Mutating a nanobody against an archaeal MarR-type protein

The target was an HTH marR-type domain-containing protein from Candidatus Thorarchaeota, possibly a single domain of it.

Target sequence: MAFQLPGSALVVLRSLARSGPMSPKEITSTTKLPPRTVSSAIKRLSRLRLLRRVPDLQDMRKCLYGPNLEVAKEMVTKYGSDSMVAVQLSLILAVR

Starting nanobody, numbered sequentially along the chain: QVQLQESGGGLVQAGGSLRLSCAASGRTFRIAAMGWFRQAPGKEREFVATIYAGFPFTYYTDSVKGRFTISRDNAKNTVYLQMNSLKPDDTAVYYCAAAFDRGSDSRDRSPKVYWGQGTQVTVSS

Here is the predicted structure of the unmutated complex.
């Protein structure tokens, strides 16, 4: 059994790594994924600790999701660099 | 709990520069963003700049874009605000803020933003 992230979770995580922290609404508009799909991806990534949720300092009534790149690096090490999930996360970590 | 200590404020002539520092201590591993706010006399505290932990995103209020730069030294858990081309309208008490990673814990109901005591910046004409 090869552990890997669903394609929608990768799209969301990559979008956050490229564009910075976003609300679920902003993630939906940026990725063009259905809102239900975005919600599910956020839930899956959060269970894996691949997201951080932080108050928006520009509007503290809002919370934003950002990528947890430290956990992504830990997962690459844990599963080995040739595992499916490590390949997926290594591509995310290479985003500028 | 996190403690934030600002420094670097003072009196400067218009057109001059100052560099503010904010050192974080305590449970710093939970800090997901740090930023600066300012409060002029008789006005509400307003956002100035923020920098996010673990990725290179910075944001500024419009009135300081191009003049102020926020940066972070991760090894020291310290953020800086380089303020150039200062104007009398920049006169305020500047506060450091730190926002904690809220995680997925549903019982975590409280705001996780911590504030420093503030440092006075006075820009004379």
């Amino acid at each position: 059994m090869a552990f890997q992230l669903p394609g929608s979770a990768l799209v969301v995580l990559r979008s956050l790594a490229r564009s910075g922290p976003m609300s679920p609404k902003e993630i939906t508009s940026t990725t063009k994924l259905p809102p239900r799909t975005v919600s599910s991806a956020i839930k899956r990534l959060s269970r894996l600790r691949l997201l951080r949720r932080v108050p928006d300092l520009q509007d503290m009534r809002k919370c934003l999701y950002g990528p947890n790149l430290e956990v992504a690096k830990e997962m690459v090490t844990k599963y080995g660099s040739d595992s499916m999930v490590a390949v997926q996360l290594s591509l995310i970590l290479a985003v500028r | 709990q996190v403690q934030l200590q600002e420094s670097g404020g003072g009196l400067v002539q218009a057109g001059g520069s100052l560099r503010l520092s904010c050192a974080a201590s305590g449970r710093t591993f939970r800090i997901a963003a740090m930023g600066w706010f300012r409060q002029a006399p008789g006005k509400e505290r307003e956002f100035v700049a923020t920098i996010y932990a673990g990725f290179p995103f910075t944001y500024y209020t419009d009135s300081v874009k191009g003049r102020f730069t926020i940066s972070r030294d991760n090894a020291k858990n310290t953020v800086y605000l380089q303020m150039n081309s200062l104007k009398p309208d920049d006169t305020a008490v500047y506060y450091c803020a730190a926002a904690f990673d809220r995680g997925s814990d549903s019982r975590d109901r409280s705001p996780k933003v911590y504030w420093g005591q503030g440092t006075q910046v006075t820009v004379s004409s």

All structures and effects on binding described here were computed, and none was measured in a laboratory.

The first variant carried Y52→G in CDR2. One would expect it to bind far more weakly than the starting design, which served as the reference. The tyrosine had rested against target P21 and V54, and with glycine there was no reliable model of the complex. Removing the ring probably took away an important supporting surface.

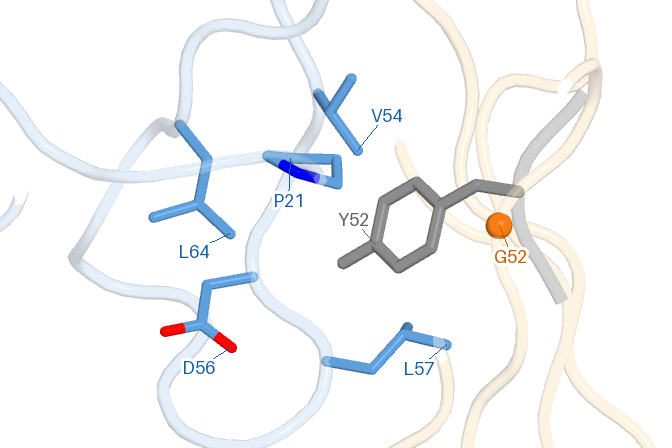
Y52→G near target P21, V54 and L57, with the old side chain in gray, the new one in orange and target residues in blue. Here and below, any dashes link polar atoms that lie close in one sampled model; the text goes by what most predictions agree on, which may be fewer bonds.

The next variant combined A33→L in CDR1 with P56→Y in CDR2. Its predicted binding was tighter, and it became the reference. Alanine had only grazed target V54 and L57, whereas the longer leucine packed against both and against P55. Tyrosine reached target R96 from a position that had lacked any stable contact. Nearby, binder Y52 exchanged target V54 for R52 and G66 and hydrogen-bonded to the backbone of P67. Either mutation could have contributed by filling space at the interface.

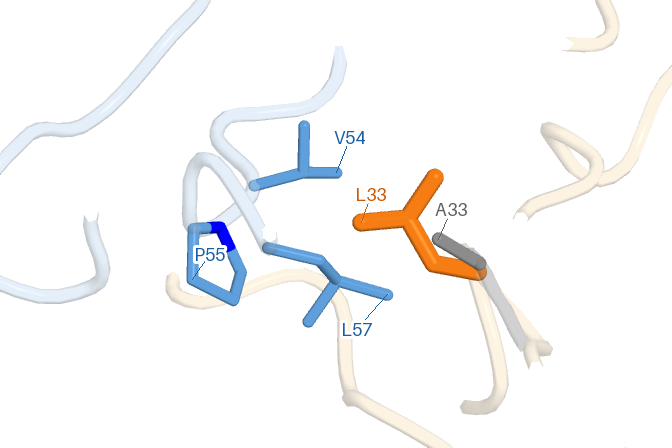
A33→L beside target V54, P55 and L57.

The CDR2 pair F57→Y and Y59→K looked like an improvement in the prediction, and both mutations were carried forward. Phenylalanine had lain against target A17, S19, G20, P21 and R96. Tyrosine kept most of this packing, extended it to P67 and hydrogen-bonded to the backbone of A17. Position 59 made only glancing contact before and after. The added hydroxyl offered a plausible explanation, although it was not tested separately.

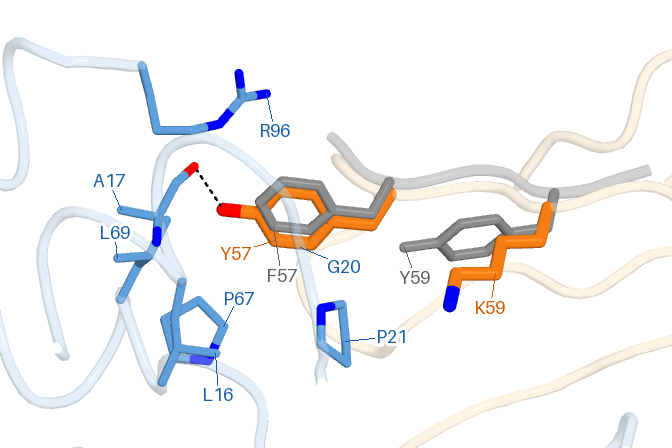
F57→Y and Y59→K with target residues including A17, G20, P21, P67 and R96.

With L33→F in CDR1 and Y52→N in CDR2, predicted binding deteriorated sharply. The leucine had packed against target V54 and L57, and the tyrosine against P21 and V54, but the variant had no dependable pose. The small, polar asparagine may have been a poor substitute for a ring, and phenylalanine may have added crowding.

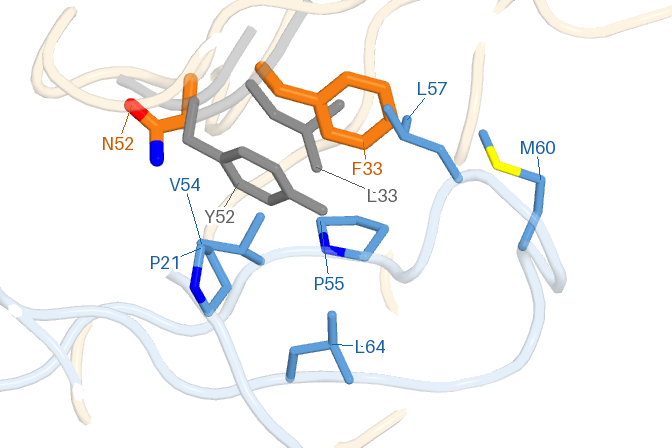
L33→F and Y52→N near target P21, V54, P55 and L57.

It seemed from the prediction that S104→D and S106→L, both in CDR3, were unfavorable to binding. Neither position held a stable contact with the target before or after mutation. A hydrogen bond from binder K112 to the backbone of target M60 disappeared, but the contacts gave no direct explanation for the decline.

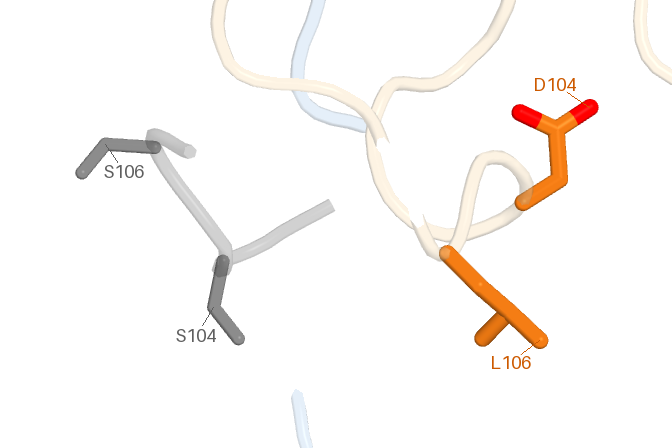
S104→D and S106→L, with the old binder laid onto the new pose and no target residue close enough to draw.

A variant with T50→V and Y57→Q in CDR2 would be expected to bind much more weakly than the reference. Valine packed against target L57, which threonine had only brushed. Glutamine preserved the hydrogen bond to the backbone of target A17 but lost the packing against P21, P67 and R96. This suggested that the hydrogen bond was insufficient without the broad face of a ring, though the valine could have shared responsibility.

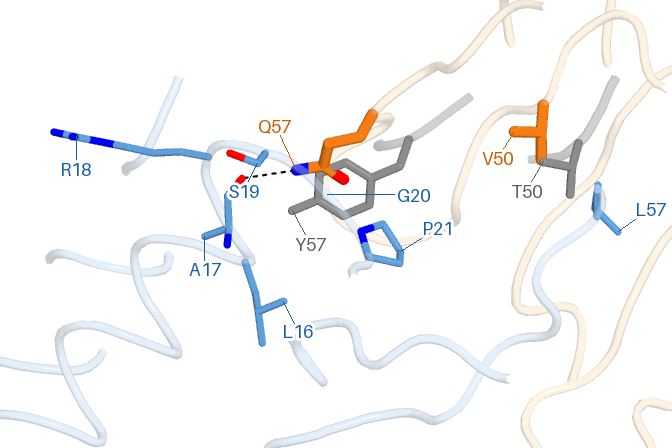
Y57→Q and T50→V with target A17, S19, G20, P21 and L57.

T50→S in CDR2 together with R102→L in CDR3 gave a binder predicted to be tighter, and this became the reference. Serine, like threonine, scarcely reached target L57. The arginine had placed its positive charge close to target R53. Leucine removed that like-charge pairing, kept the backbone-to-backbone hydrogen bond with R53 and extended the packing to V54 and P55. Relief of repulsion was a reasonable inference, although the two mutations were not separated.

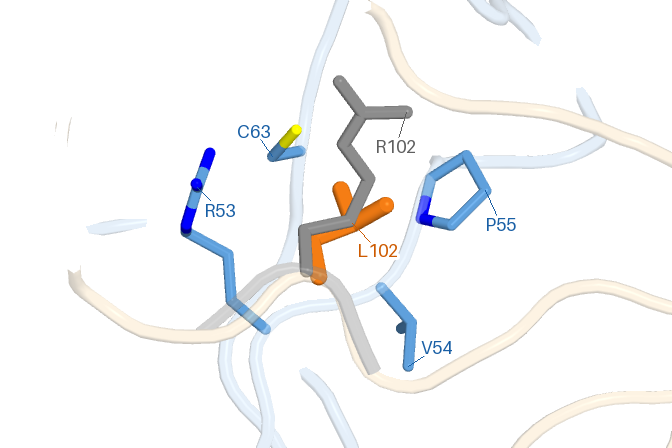
R102→L beside target R53, V54, P55 and C63.

The combination of Y52→P in CDR2 and A99→W in CDR3 looked like a large step backward in the prediction. In the reference, the tyrosine packed against target P21, R52, G66 and P67 and hydrogen-bonded to the backbone of the last two, while the alanine sat against P55. No convincing complex emerged for the variant. Proline could not reproduce the tyrosine's reach, and tryptophan may have been too large for the alanine's space.

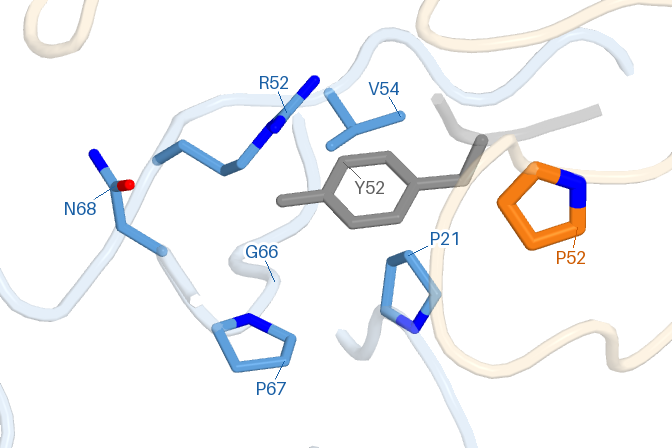
Y52→P near target P21, R52, G66 and P67.

For A99→L alone in CDR3, modelled binding deteriorated severely, again without a reliable pose. This single mutation showed that enlarging position 99 could be damaging by itself. The alanine's methyl group already met target P55, so there was probably no room for a larger side chain, even a nonpolar one.

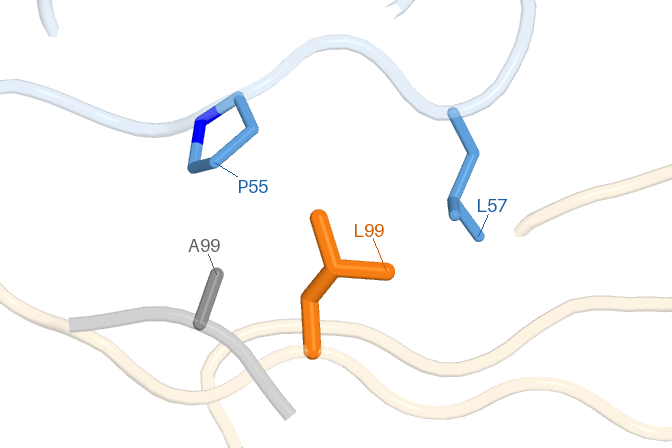
A99→L beside target P55 and L57.

F55→G in CDR2 appeared favorable to predicted binding and was adopted into the reference. The phenylalanine had packed against target L69 and R96, whereas glycine made no lasting contact, so the contacts did not explain the gain. Glycine tolerates backbone angles that other residues disfavor and may have let the loop settle more comfortably.

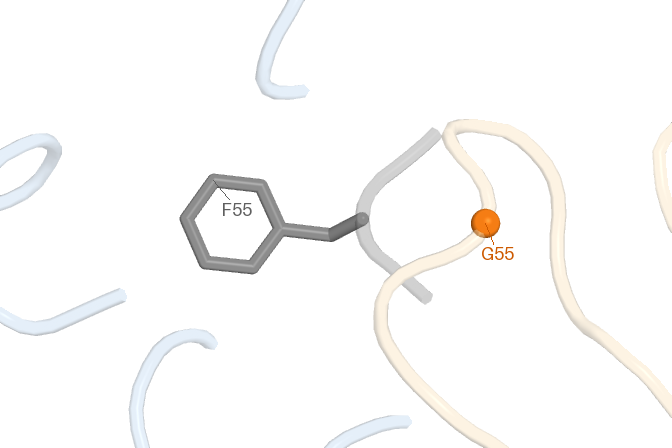
F55→G, with the old binder laid onto the new pose and no target residue close enough to draw.

One would expect the CDR3 variant with F100→Y and V113→M to bind about as tightly as the reference, which was retained. Either ring at position 100 merely skimmed target R53, V54 and P55. Methionine kept the valine's contact with target M60 and also reached L57, but this extra nonpolar contact brought no evident benefit.

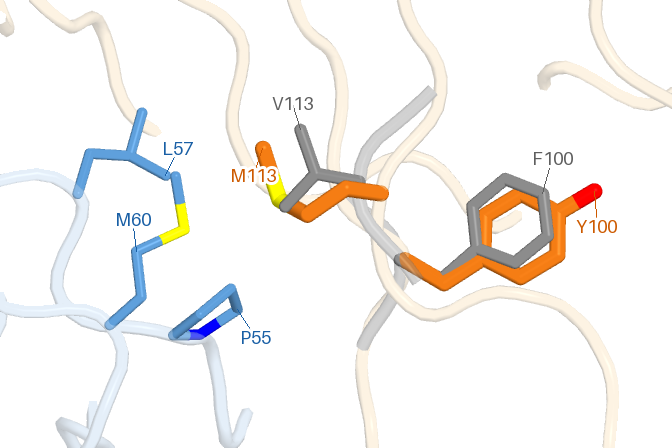
V113→M and F100→Y near target P55, L57 and M60.

G54→S and Y57→H in CDR2 gave a binder predicted to be far looser. Serine lost the glycine's faint contact with target E70. Histidine gave up the tyrosine's hydrogen bond to target A17 and its broad packing, only grazing S19 and M22, and binder Y52 lost its hold on target R52 and G66. New salt bridges from binder K59 to target D56 and binder D101 to target R52 did not compensate. The smaller, more polar ring probably fitted poorly, although serine may also have disturbed the loop.

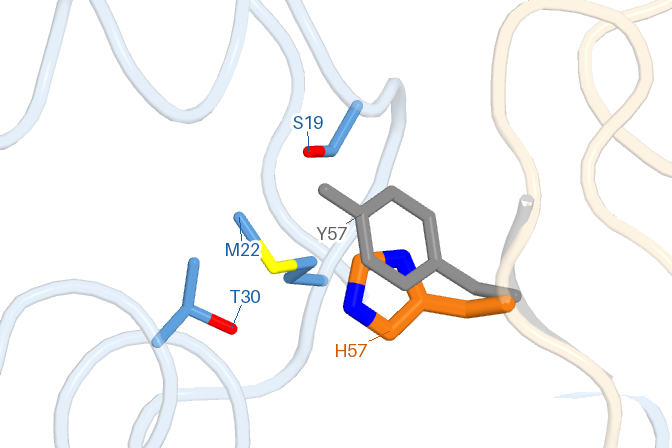
Y57→H near target S19, M22 and T30, with the old binder laid onto the new pose.

L102→N in CDR3 made little apparent difference in the prediction, and leucine was kept. Asparagine preserved the backbone pairing with target R53 and replaced the packing on R53, V54 and P55 with a further hydrogen bond to R53. Binder G103 lost its own bond to that residue. Since polar and nonpolar side chains served equally, the earlier gain seemed unlikely to have depended on leucine's packing alone.

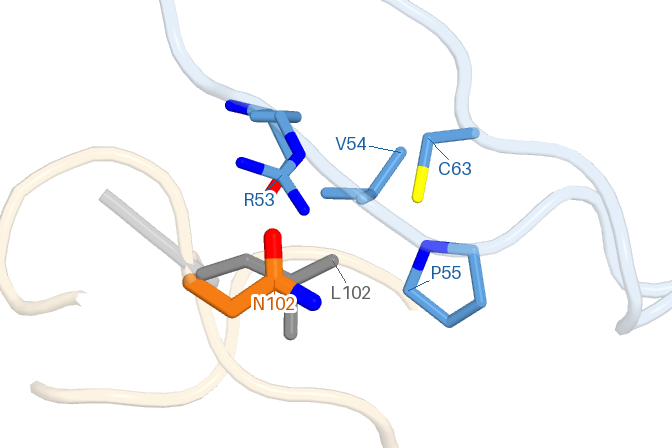
L102→N beside target R53, V54, P55 and C63.

For the variant with G35→R in CDR1 and Y52→F in CDR2, predicted binding deteriorated greatly. Phenylalanine kept the tyrosine's packing but lost the hydrogen bonds to the backbone of target G66 and P67. Arginine packed against target L57, which glycine had hardly reached, and bonded to the backbone of P55. However, binder L33 and framework F47 lost contact with target L57, and framework F37 with target M60. The long, charged side chain probably disrupted this nonpolar cluster.

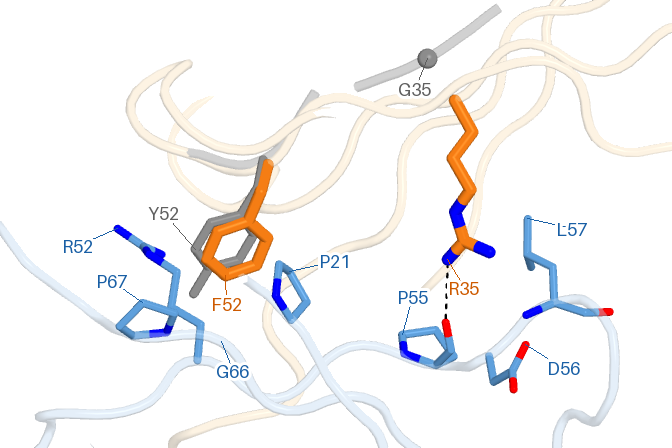
Y52→F and G35→R with target P21, R52, P55, L57, G66 and P67.

L33→F in CDR1 with G54→P in CDR2 appeared unfavorable to modelled binding. Phenylalanine added target P21 and L64 to the leucine's partners, V54 and L57, while proline, like glycine, only grazed target E70. Elsewhere, binder D101 and G103 lost their hydrogen bonds to target R53, and binder Y52 left target R52. The larger ring may have displaced its neighbors, or proline may have constrained CDR2 unsuitably.

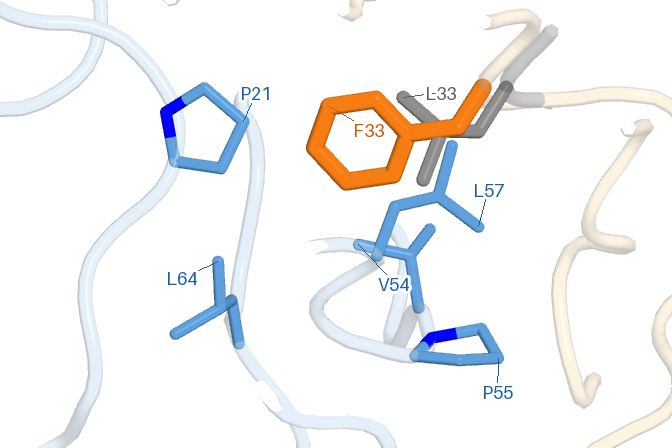
L33→F among target P21, V54, P55, L57 and L64.

The CDR2 variant K59→R would be expected to bind just as tightly as the reference, which therefore kept its lysine. Lysine had been at the fringe of target P21, Q58 and L64. Arginine formed a hydrogen bond to the backbone of P21 and a salt bridge with target D56. Such polar contacts must compete with water, which may explain why they brought no net gain.

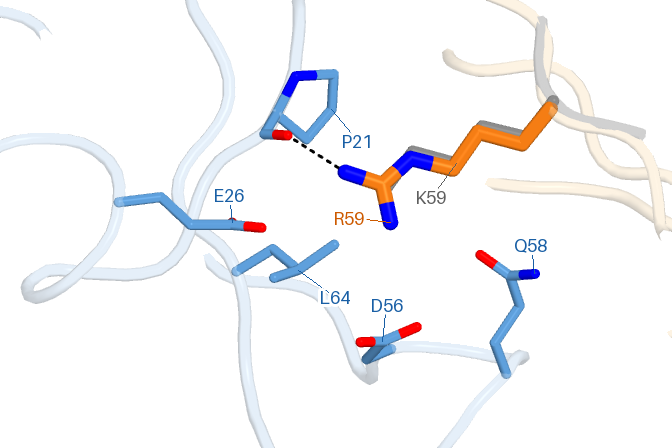
K59→R near target P21, D56, Q58 and L64.

Y57→W in CDR2 with L102→D in CDR3 gave a binder predicted to be looser. Tryptophan retained most of the tyrosine's packing but lost target R96 and the hydrogen bond to A17. Aspartate kept the backbone pairing with target R53 and formed a salt bridge to it, while giving up V54 and P55. Binder G103 also lost its bond to target R53. Either mutation could have caused the decline, and charge complementarity was not enough to prevent it.

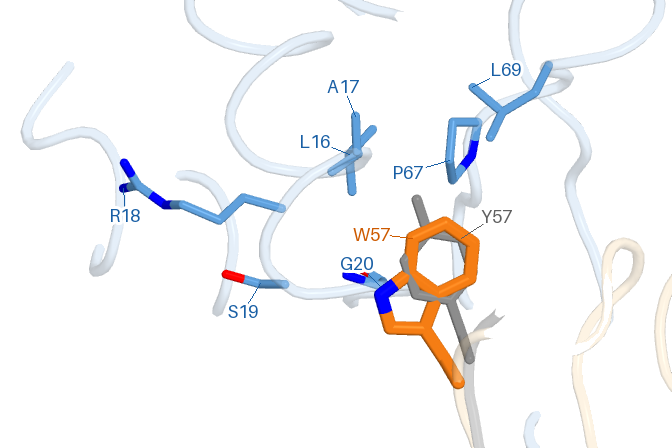
Y57→W near target A17, S19, G20 and P67.

L33→A in CDR1 with Y52→F in CDR2 looked roughly neutral in the prediction, and the reference was unchanged. Alanine withdrew from target V54 and L57, but binder F52 and A32 now packed on V54 and binder S50 on L57, perhaps compensating. Phenylalanine kept the tyrosine's packing without its hydrogen bonds. The hydroxyl was thus dispensable in this setting, which pointed to G35→R as the likelier cause of the earlier loss with F52.

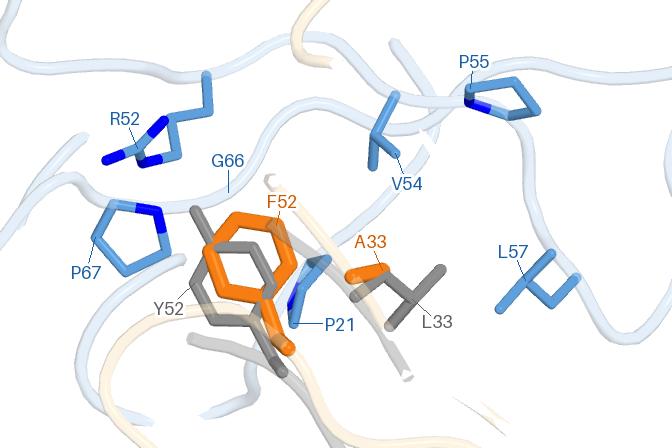
Y52→F and L33→A with target P21, R52, V54, L57, G66 and P67.

For Y52→I in CDR2, predicted binding deteriorated markedly. Isoleucine only brushed target P21, abandoning the tyrosine's contacts with R52, G66 and P67. The pose shifted, and binder Y57 lost its grip on target A17 and P67. Nonpolar character was evidently insufficient, and position 52 appeared to need a flat aromatic ring.

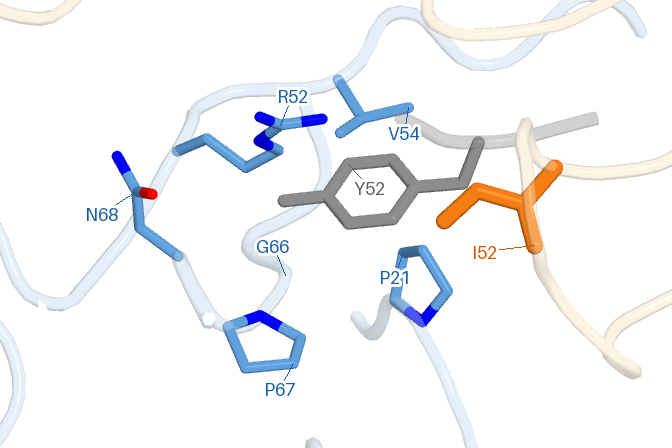
Y52→I near target P21, R52, G66 and P67.

The best design overall was the reference established by F55→G. It carried A33→L, T50→S, F55→G, P56→Y, F57→Y, Y59→K and R102→L, had a confidently modelled interface and was predicted to bind far better than the starting nanobody.

Final sequence: QVQLQESGGGLVQAGGSLRLSCAASGRTFRIALMGWFRQAPGKEREFVASIYAGGYYTKYTDSVKGRFTISRDNAKNTVYLQMNSLKPDDTAVYYCAAAFDLGSDSRDRSPKVYWGQGTQVTVSS

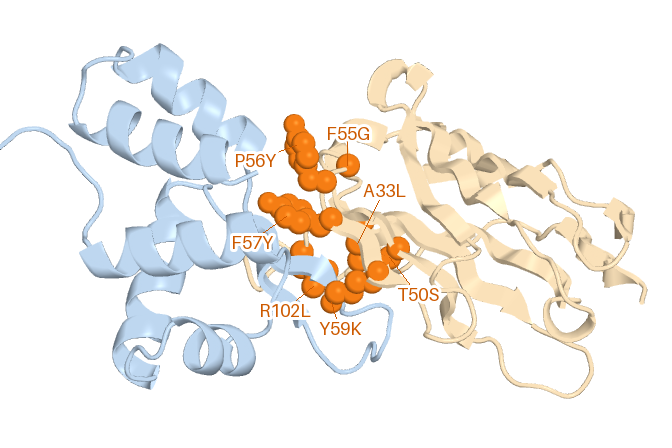
The final complex, with the target in pale blue, the binder in pale orange and side chains that differ from the start as orange spheres.

Against this target, the predictions favored a pair of aromatic anchors in CDR2. Binder position 52 needed a ring, tyrosine or possibly phenylalanine, against target P21, R52, G66 and P67. Position 57 did best as tyrosine, covering the target's S19 to P21 stretch and hydrogen-bonding to the backbone of A17. Between them, glycine was preferred to phenylalanine at 55, and Y56 rested on target L69.

The predictions also favored an intact nonpolar cluster, with binder L33 against target V54 and L57, framework F37, F47 and W115 and CDR3 V113 around target L57, Q58 and M60, and a small alanine at 99 against target P55. Binder residues 101 to 103 hydrogen-bonded to target R53, with an uncharged leucine or asparagine suiting position 102. The changes to avoid were nonaromatic residues at 52, bulk at 99 and, less certainly, arginine at 35 or 102 and glutamine, histidine or tryptophan at 57. Added salt bridges and peripheral contacts did not by themselves improve predicted binding.